The target is an aminotransferase class I/classII large domain-containing protein from leotiomyceta.

Target sequence: MLVLNSPHNPVGKVFSTDELSAIGKLCVKHNTIIIADDVYGSLTYVPAKRMATLSPEIWNLTLTVGSAGKTSYATGWRIGFLIGPGHLIKYVAAAHMRICYSSLSPLQEACASGYQLAQEMGFWDKSREEMQGKINRFVQVLEELGLLYTDPQGGYFVLVKFSRLKFPKGYEFLSSVASRPRDFKLSWFLITELGLAAIPPSEFYLPENSHVAENFLRFAICKDDSVLEDAKERLRGLKKYLG

Starting nanobody, numbered sequentially along the chain: QVQLVESGGGLVQAGDSLRLSCAASGRGAGIYPMGWFRQALGKEREFVAVIGRMGLLSYYTDSVKGRFTISRDNAKNTVYLQMNSLKPEDTAVYYCARTRGVSDDPDEQLRLVDYWGQGTQVTVSS

Structure prediction before any mutation:
């Protein structure tokens, strides 16, 4: 079984058609089931294809996972969906009945109507444009501070490099943090001293490769403009710690 | 499809100045980190300069630092490379590129490119 995440959390990579085709051919050759995590699929800023659309053979092996709550601003709605061939859907439907007992048919119908209306109103293009604007406002302060960053091809995560950040002499971390890689110390420092929440990315890597990420933090940009402006001002407080 | 169109290349003499422009257009065009790369005849493509989305962060390869300036006008979605005190060694095809971030490592910056322009020739005669 293969789990494919595009746009990638936390890197923001979107796989090209050639990359997806190469993966799909290997999965067909080895009869490997593909779980395509498409939760951020409407927030792509480069040309993107869905794995299941590449060929009938790939479609027959692929379950595509989506979320209505994350893509439609229906924050109280806990509606996920699966798209795939019937022979795979039957196994998921049986497991779903065991785990979740409530039918949300009125919400499912409202969500389906909401997707149709969103397409007709150009909602997805507006949502992408709005998110690009938020990224622009956020990276402005990073550039002012001379902080290196990754720019996502999709989704709403920005990785920021904090190699230049120097902790004050004798700074005490919580004991559970002090034993962790530097990105955990960075995350603790930012929330404690600046009130900024950012996620240490090193646990997304295999243990032998986690050092690649230890100077980075992941920021989520899907916030109200007032929250983003507050975050920008708090980030300026880093200047005195940058060497 | 995103299109990057370079202009402003040409033949000049050593000591002269040129200004290259790169306009981004087409579906999916927006404000992104941008860079300039160059490829001399028979050589590998090399990093020249990179600029962040907002134009407040830039890096240069050592051989052009102090002579070249990267800048941008986001209202026109255009990036510029002002090249002063040109040398024959600056002779190359210059490529505009859109990148997935800003790095101070030339090899890493090359790996971050997701779109290339067609290139414009700059020739500096002695």
């Amino acid at each position: 079984m293969l789990v494919l995440n595009s746009p990638h959390n936390p890197v923001g990579k979107v796989f090209s058609t050639d990359e997806l085709s190469a993966i799909g051919k290997l999965c067909v050759k080895h009869n490997t089931i593909i779980i395509a995590d498409d939760v951020y699929g409407s927030l792509t800023y480069v040309p993107a294809k869905r794995m299941a659309t590449l060929s009938p053979e790939i479609w027959n092996l692929t379950l595509t996972v989506g979320s209505a709550g994350k893509t439609s601003y229906a924050t109280g709605w806990r509606i996920g969906f699966l798209i795939g061939p019937g022979h795979l859907i039957k196994y998921v439907a049986a497991a779903h009945m065991r785990i979740c007992y409530s039918s949300l048919s009125p919400l499912q119908e409202a969500c389906a109507s909401g997707y149709q209306l969103a397409q007709e109103m150009g909602f997805w293009d507006k949502s992408r444009e709005e998110m690009q604007g938020k990224i622009n406002r956020f990276v402005q302060v990073l550039e002012e501070l001379g902080l290196l960053y990754t720019d996502p091809q999709g989704g709403y995560f920005v990785l920021v490099k904090f190699s230049r950040l120097k902790f004050p002499k004798g700074y005490e971390f919580l004991s559970s943090v002090a034993s962790r890689p530097r990105d955990f110390k960075l995350s603790w420092f930012l929330i404690t001293e600046l009130g900024l929440a950012a996620i240490p990315p090193s646990e997304f890597y295999l243990p032998e490769n986690s050092h690649v990420a230890e100077n980075f933090l992941r920021f989520a940009i899907c916030k109200d403009d007032s929250v983003l402006e507050d975050a920008k001002e708090r980030l300026r407080g880093l200047k005195k710690y940058l060497g | 499809q995103v299109q990057l169109v370079e202009s402003g290349g040409g033949l000049v003499q050593a000591g002269d100045s040129l200004r290259l422009s790169c306009a981004a257009s087409g579906r999916g065009a927006g404000i992104y980190p941008m860079g300039w790369f160059r490829q001399a005849l028979g050589k590998e493509r090399e990093f020249v300069a990179v600029i962040g989305r907002m134009g407040l962060l830039s890096y240069y390869t050592d051989s052009v630092k102090g002579r070249f300036t990267i800048s941008r006008d986001n209202a026109k979605n255009t990036v510029y490379l002002q090249m002063n005190s040109l040398k024959p060694e600056d002779t190359a095809v210059y490529y505009c590129a859109r990148t997935r971030g800003v790095s101070d490592d030339p090899d890493e910056q090359l790996r971050l490119v997701d779109y290339w322009g067609q290139g414009t020739q700059v020739t500096v005669s002695s």

Everything said here about structures and binding comes from computational prediction, not measurement.

## Design 1: G52T and L57E

The predicted outcome for G52T with L57E, against the starting nanobody, was a large loss. Both lay in CDR2. T52 gained a hydrogen bond to target E143, but E57 lost the leucine's contact with that residue, and binder R53 lost touch with target Q132, I135 and V139. Crowding by threonine or repulsion between the glutamates could have shifted the loop. The starting sequence remained the template.

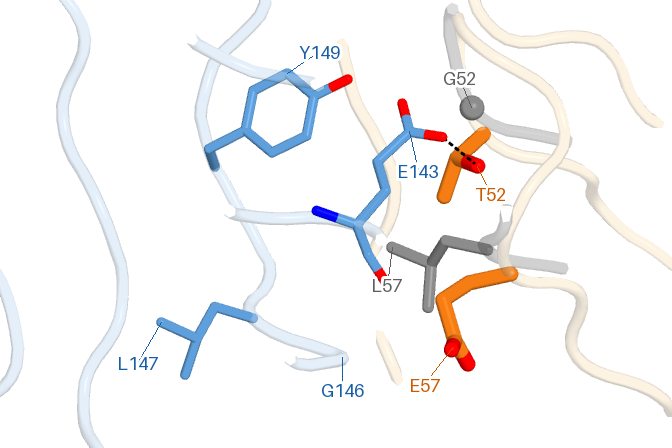
G52T and L57E near target E143, G146, L147 and Y149, with old side chains gray, new ones orange and target residues blue. Throughout, dashed lines are the polar contacts of just the one model drawn; the text counts only contacts that most of the models share.

## Design 2: R53N

The short version for R53N: likely worse binding. This CDR2 arginine had lain against target I135 and V139, hydrogen-bonded to Q132 and N136, and formed a salt bridge with D151. Asparagine still hydrogen-bonded to N136, Y149 and D151, but lost the salt bridge and fell short of Q132 and I135. Arginine's length and charge both seemed to matter, and it stayed.

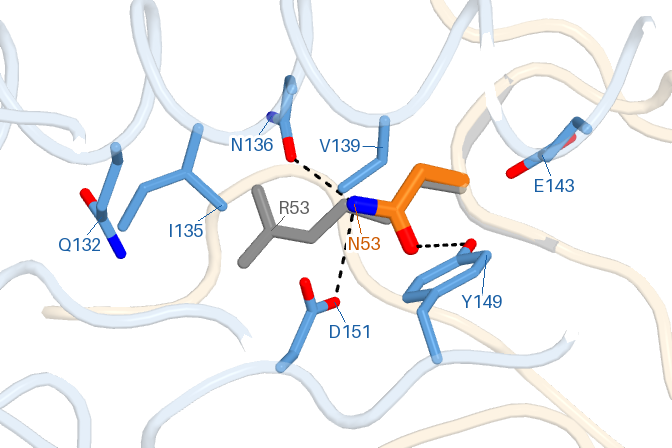
R53N among target Q132, I135, N136, V139, Y149 and D151.

## Design 3: P33E and R53N

Were the binder to take on both P33E and R53N, the predicted result would be a large loss of binding. No reliable pose emerged. Since R53N alone had cost less, P33E apparently added damage. The CDR1 proline had rested against target Y149 and D151, where a glutamate would probably be repelled by the aspartate. Neither change was kept.

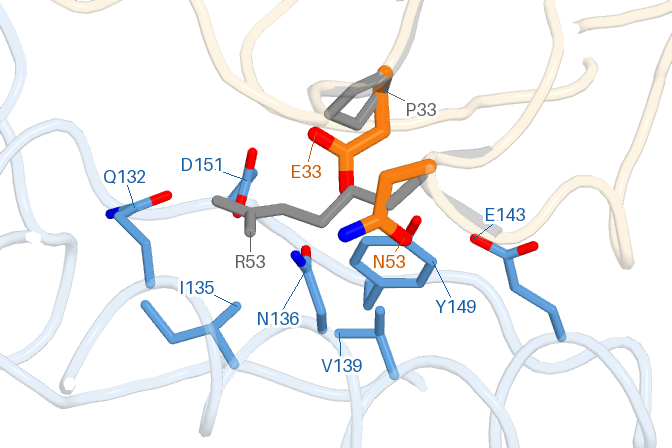
P33E and R53N laid onto the earlier design's pose, near target N136, Y149 and D151.

## Design 4: M54R and L56E

Given M54R and L56E, the model expected greatly diminished binding. It could not place this binder with confidence. In the template's CDR2, M54 lay along target N136, V139, Q140 and E143, and L56 against E143 and E144. A glutamate beside those acids was a plausible culprit, though losing the methionine may also have hurt. The template stood.

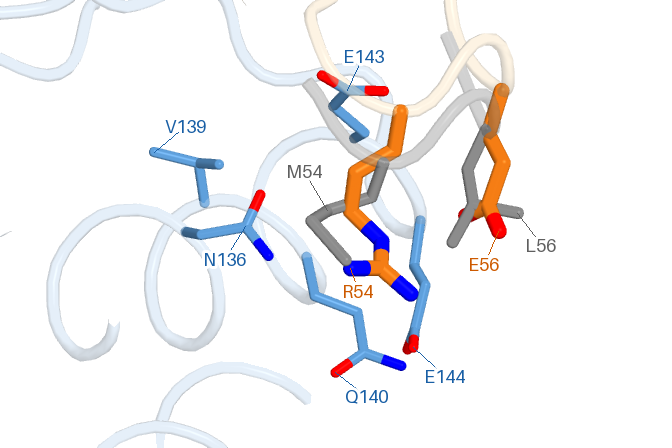
M54R and L56E with target N136, V139, Q140, E143 and E144.

## Design 5: I31S and M54Q

In our computational screen, I31S with M54Q was predicted to leave binding about unchanged. CDR1 position 31 only grazed target N136 with either side chain. Q54 kept the contacts with Q140 and E143, left V139 and hydrogen-bonded to the N136 backbone, while binder R53 lost its own bond to N136. The exchange looked roughly even and was not carried forward.

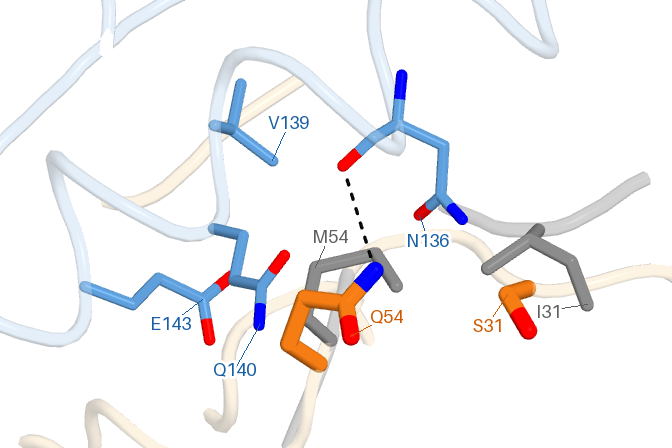
I31S and M54Q beside target N136, V139, Q140 and E143.

## Design 6: G55R

Carrying G55R, the binder was expected to bind the target far less readily. The glycine's backbone had hydrogen-bonded to target E143, as had those of its CDR2 neighbours. Arginine might seem a natural partner for that acid, yet no dependable pose was found. The turn probably needed glycine's small size or backbone freedom, and G55 was retained.

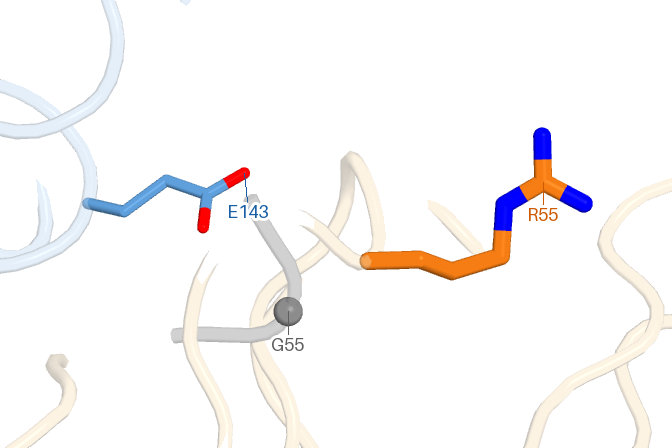
G55R beside target E143.

## Design 7: V102I

For V102I, the predicted outcome relative to the template was a gain. This CDR3 valine had touched target Y149 and paired with it backbone to backbone. Isoleucine preserved both interactions and also reached L148. The added hydrophobic contact apparently outweighed a new approach of binder R100 to the similarly charged target K13. This design became the template.

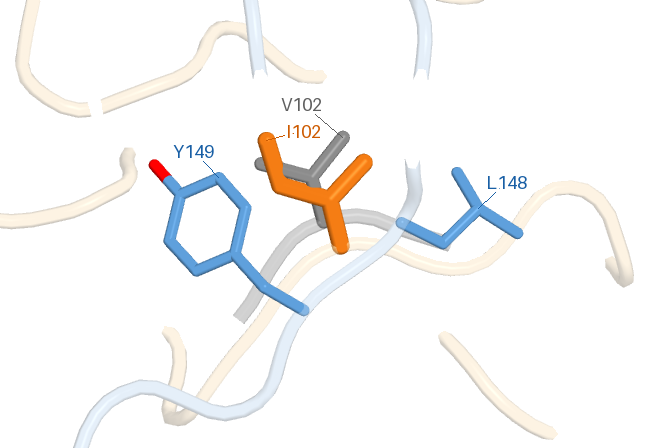
V102I against target L148 and Y149.

## Design 8: R53E and G55N

The short version for R53E with G55N: likely much worse binding. The complex could not be modelled reliably. R53E put an acid where the salt bridge to target D151 had been, and G55N removed the glycine next to E143. Earlier designs suggested that either could be responsible, and both were dropped.

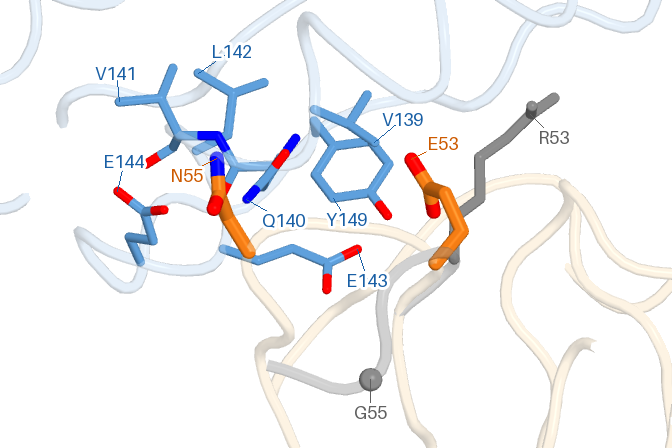
R53E and G55N laid onto the earlier design's pose, with target V139 through E144 and Y149.

## Design 9: P33I and L57I

Making P33I and L57I together was predicted to improve binding. I57 touched target E143 and G146 as leucine had, and binder M54 lost contact with V139. I33 still lay against target Y149 and D151, and added a backbone hydrogen bond to D151. Proline has no amide hydrogen to donate, so this was an attractive explanation, though the changes were not separated. Both entered the template.

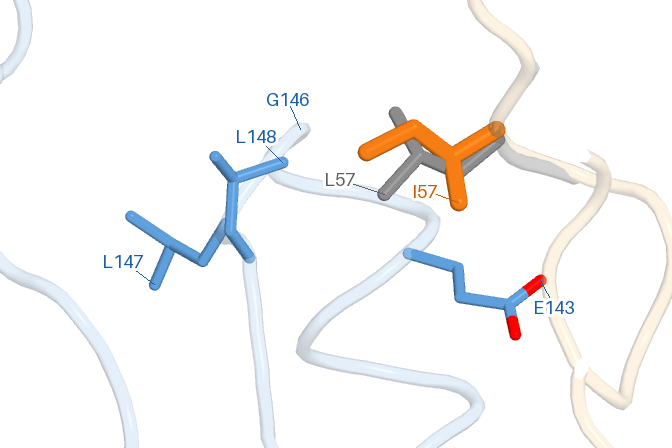
L57I near target E143, G146, L147 and L148.

## Design 10: T99V

Given T99V, the model expected essentially unaltered binding. Either side chain at this CDR3 position only brushed target D151. Binder R98 gained a salt bridge and hydrogen bond with D151, and M54 regained V139, but I102 lost its backbone pairing with target Y149. These shifts may have cancelled, and T99 stayed.

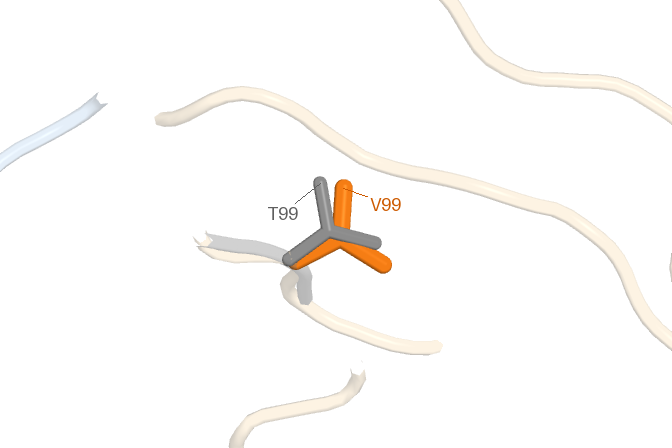
T99V, with no target residue close enough to be drawn.

## Design 11: G55K and D114E

In the screen, G55K with D114E was predicted to weaken binding. K55 kept the backbone bond to target E143, and E114 in CDR3 kept the hydrogen bond to Q153 while making closer contact with it. Binder Y32 lost its bond to the target Y45 backbone, but small contacts formed elsewhere. The contacts did not clearly explain the loss; after G55R, I suspected the missing glycine. The template was unchanged.

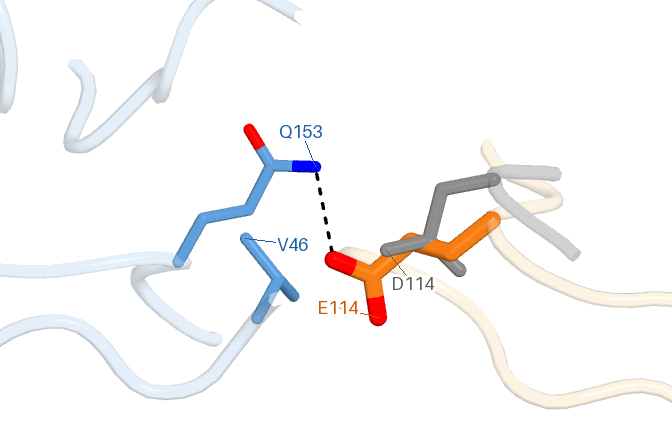
D114E near target V46 and Q153.

## Design 12: Y32R and I33P

With Y32R and I33P in CDR1, the binder was expected to bind less readily. R32 kept tyrosine's bond to the target Y45 backbone, and added one to the P152 backbone and a salt bridge with D151. Restoring proline, however, removed position 33's backbone bond to D151, and binder R53 lost its bond to Q132 and its close packing with D151. Those losses apparently dominated, and the pair was set aside.

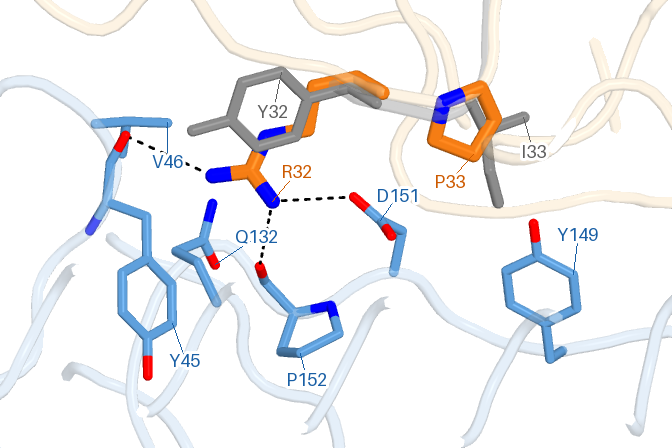
Y32R and I33P among target Y45, Q132, Y149, D151 and P152.

## Design 13: R111E

The predicted outcome for R111E, compared with the template, was a wash. Neither residue at this CDR3 position made lasting contact with the target, which probably explained why reversing the charge mattered so little. R111 was kept.

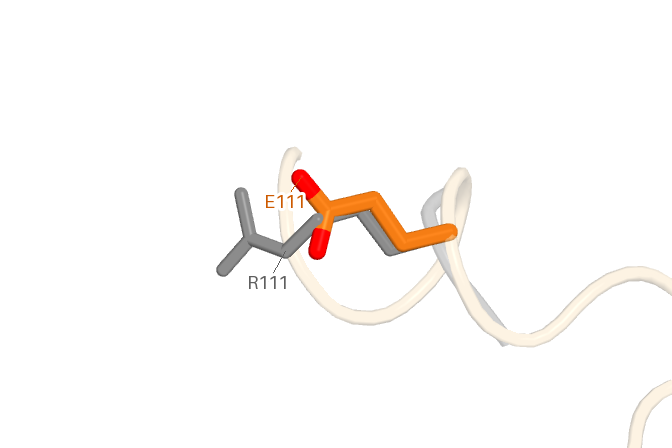
R111E, with no target residue near enough to be shown.

## Design 14: L56I

The short version for L56I: likely no change. Isoleucine held the backbone bond and side-chain contact with target E143 and also touched E144, while binder I57 gained a backbone bond to E143. These additions brought no evident benefit, suggesting that either aliphatic isomer would serve. Leucine stayed.

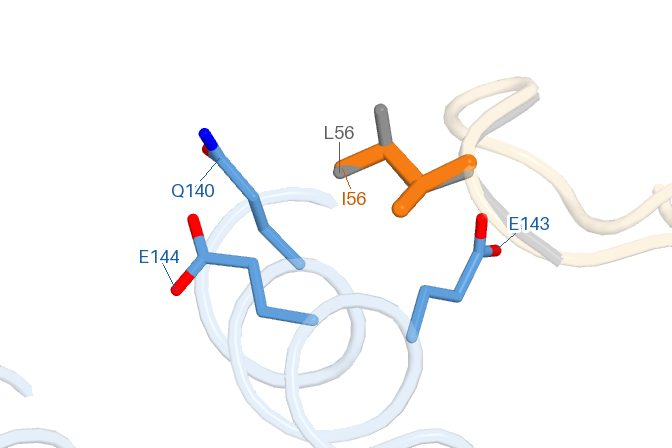
L56I beside target Q140, E143 and E144.

## Design 15: G52P and G55D

Were the binder to take on G52P and G55D, the prediction would be a large loss of binding. P52 pressed against target E143, which glycine had only skimmed, and D55 kept the backbone bond to it. Binder I57 lost target G146, and Y32 traded its bond to Y45 for contact with Q132. Replacing both glycines may have strained CDR2, and the aspartate brought like charge near E143. Neither was adopted.

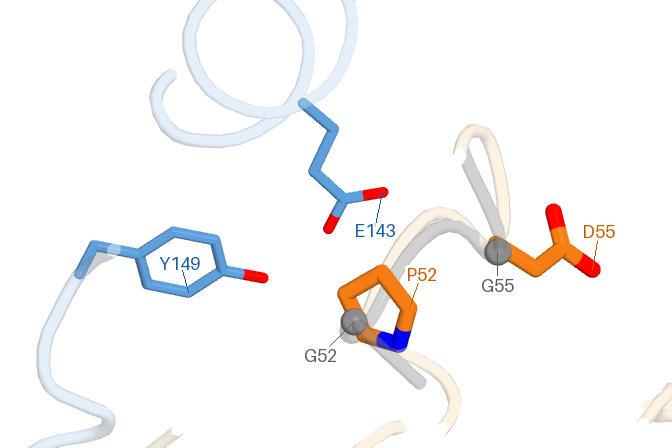
G52P and G55D near target E143 and Y149.

## Design 16: Y32R and I102L

Given Y32R and I102L, the model expected improved binding. R32 exchanged tyrosine's bond to target Y45 for bonds to the D151 and P152 backbones, and lay against D151 in a salt bridge. L102 reproduced isoleucine's contacts with target L148 and Y149. Unlike in design 12, I33 was present and binder R53 kept its contacts. The new charge pair seemed the likelier source of the gain, though it was never tested alone. This became the template.

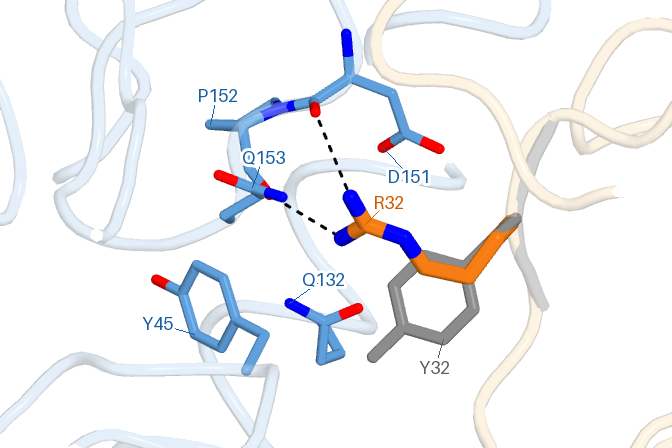
Y32R with target Y45, Q132, D151, P152 and Q153.

## Design 17: R32L and L56F

Computationally, R32L with L56F was predicted to weaken binding greatly. L32 lost arginine's hydrogen bonds and salt bridge, leaving only a glancing contact with target D151, although binder R98 took up a salt bridge there. F56 spread across target Q140, E143 and E144, and binder R27 came near the similarly charged target R128. Losing R32 plausibly hurt, but the bulky ring could not be cleared of blame. The template was retained.

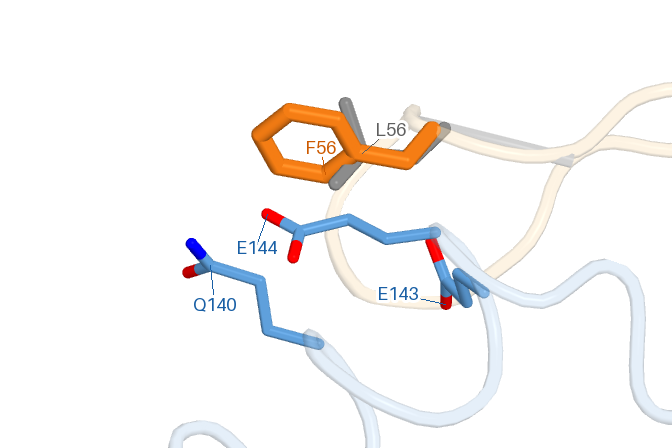
L56F beside target Q140, E143 and E144.

## What the target wants

Design 16 was the best overall, differing from the start by Y32R, P33I, L57I and V102L. It was predicted to bind far better, with a confidently modelled interface.

Final sequence: QVQLVESGGGLVQAGDSLRLSCAASGRGAGIRIMGWFRQALGKEREFVAVIGRMGLISYYTDSVKGRFTISRDNAKNTVYLQMNSLKPEDTAVYYCARTRGLSDDPDEQLRLVDYWGQGTQVTVSS

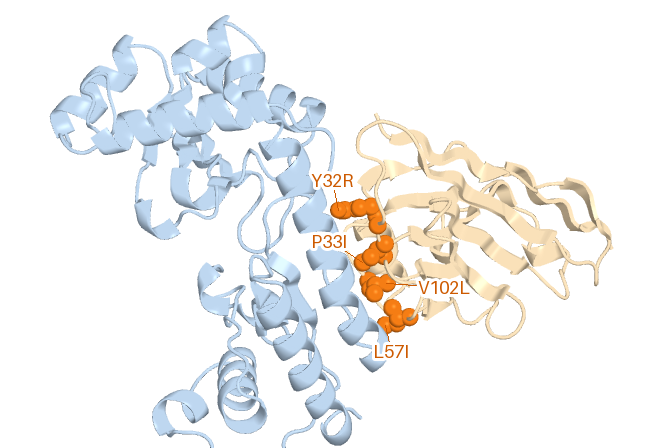
The final complex, with the target pale blue, the binder pale orange and side chains that differ from the start as orange spheres.

The predictions favored positive charge around target D151, from arginine at binder 53, which also reached the neighbouring helix, and probably at 32. Beside them, they favored isoleucine over proline at 33, apparently for its backbone hydrogen bond. At target L148 and Y149, they favored isoleucine or leucine at binder 102, with Y59 alongside and the CDR3 backbone paired to the target through 100 and 102.

Target E143 was held largely by the CDR2 backbone from 53 to 56. The best designs there kept glycine at 52 and 55, methionine at 54 (glutamine seemed tolerable), and leucine or isoleucine at 56 and 57. The changes tried at 31, 99 and 111 made little difference.

The predictions argued against shortening R53, replacing G55, or putting acids in CDR2 or at 33. Replacing G52 or R32 also accompanied losses, though, like the acids, only in paired changes.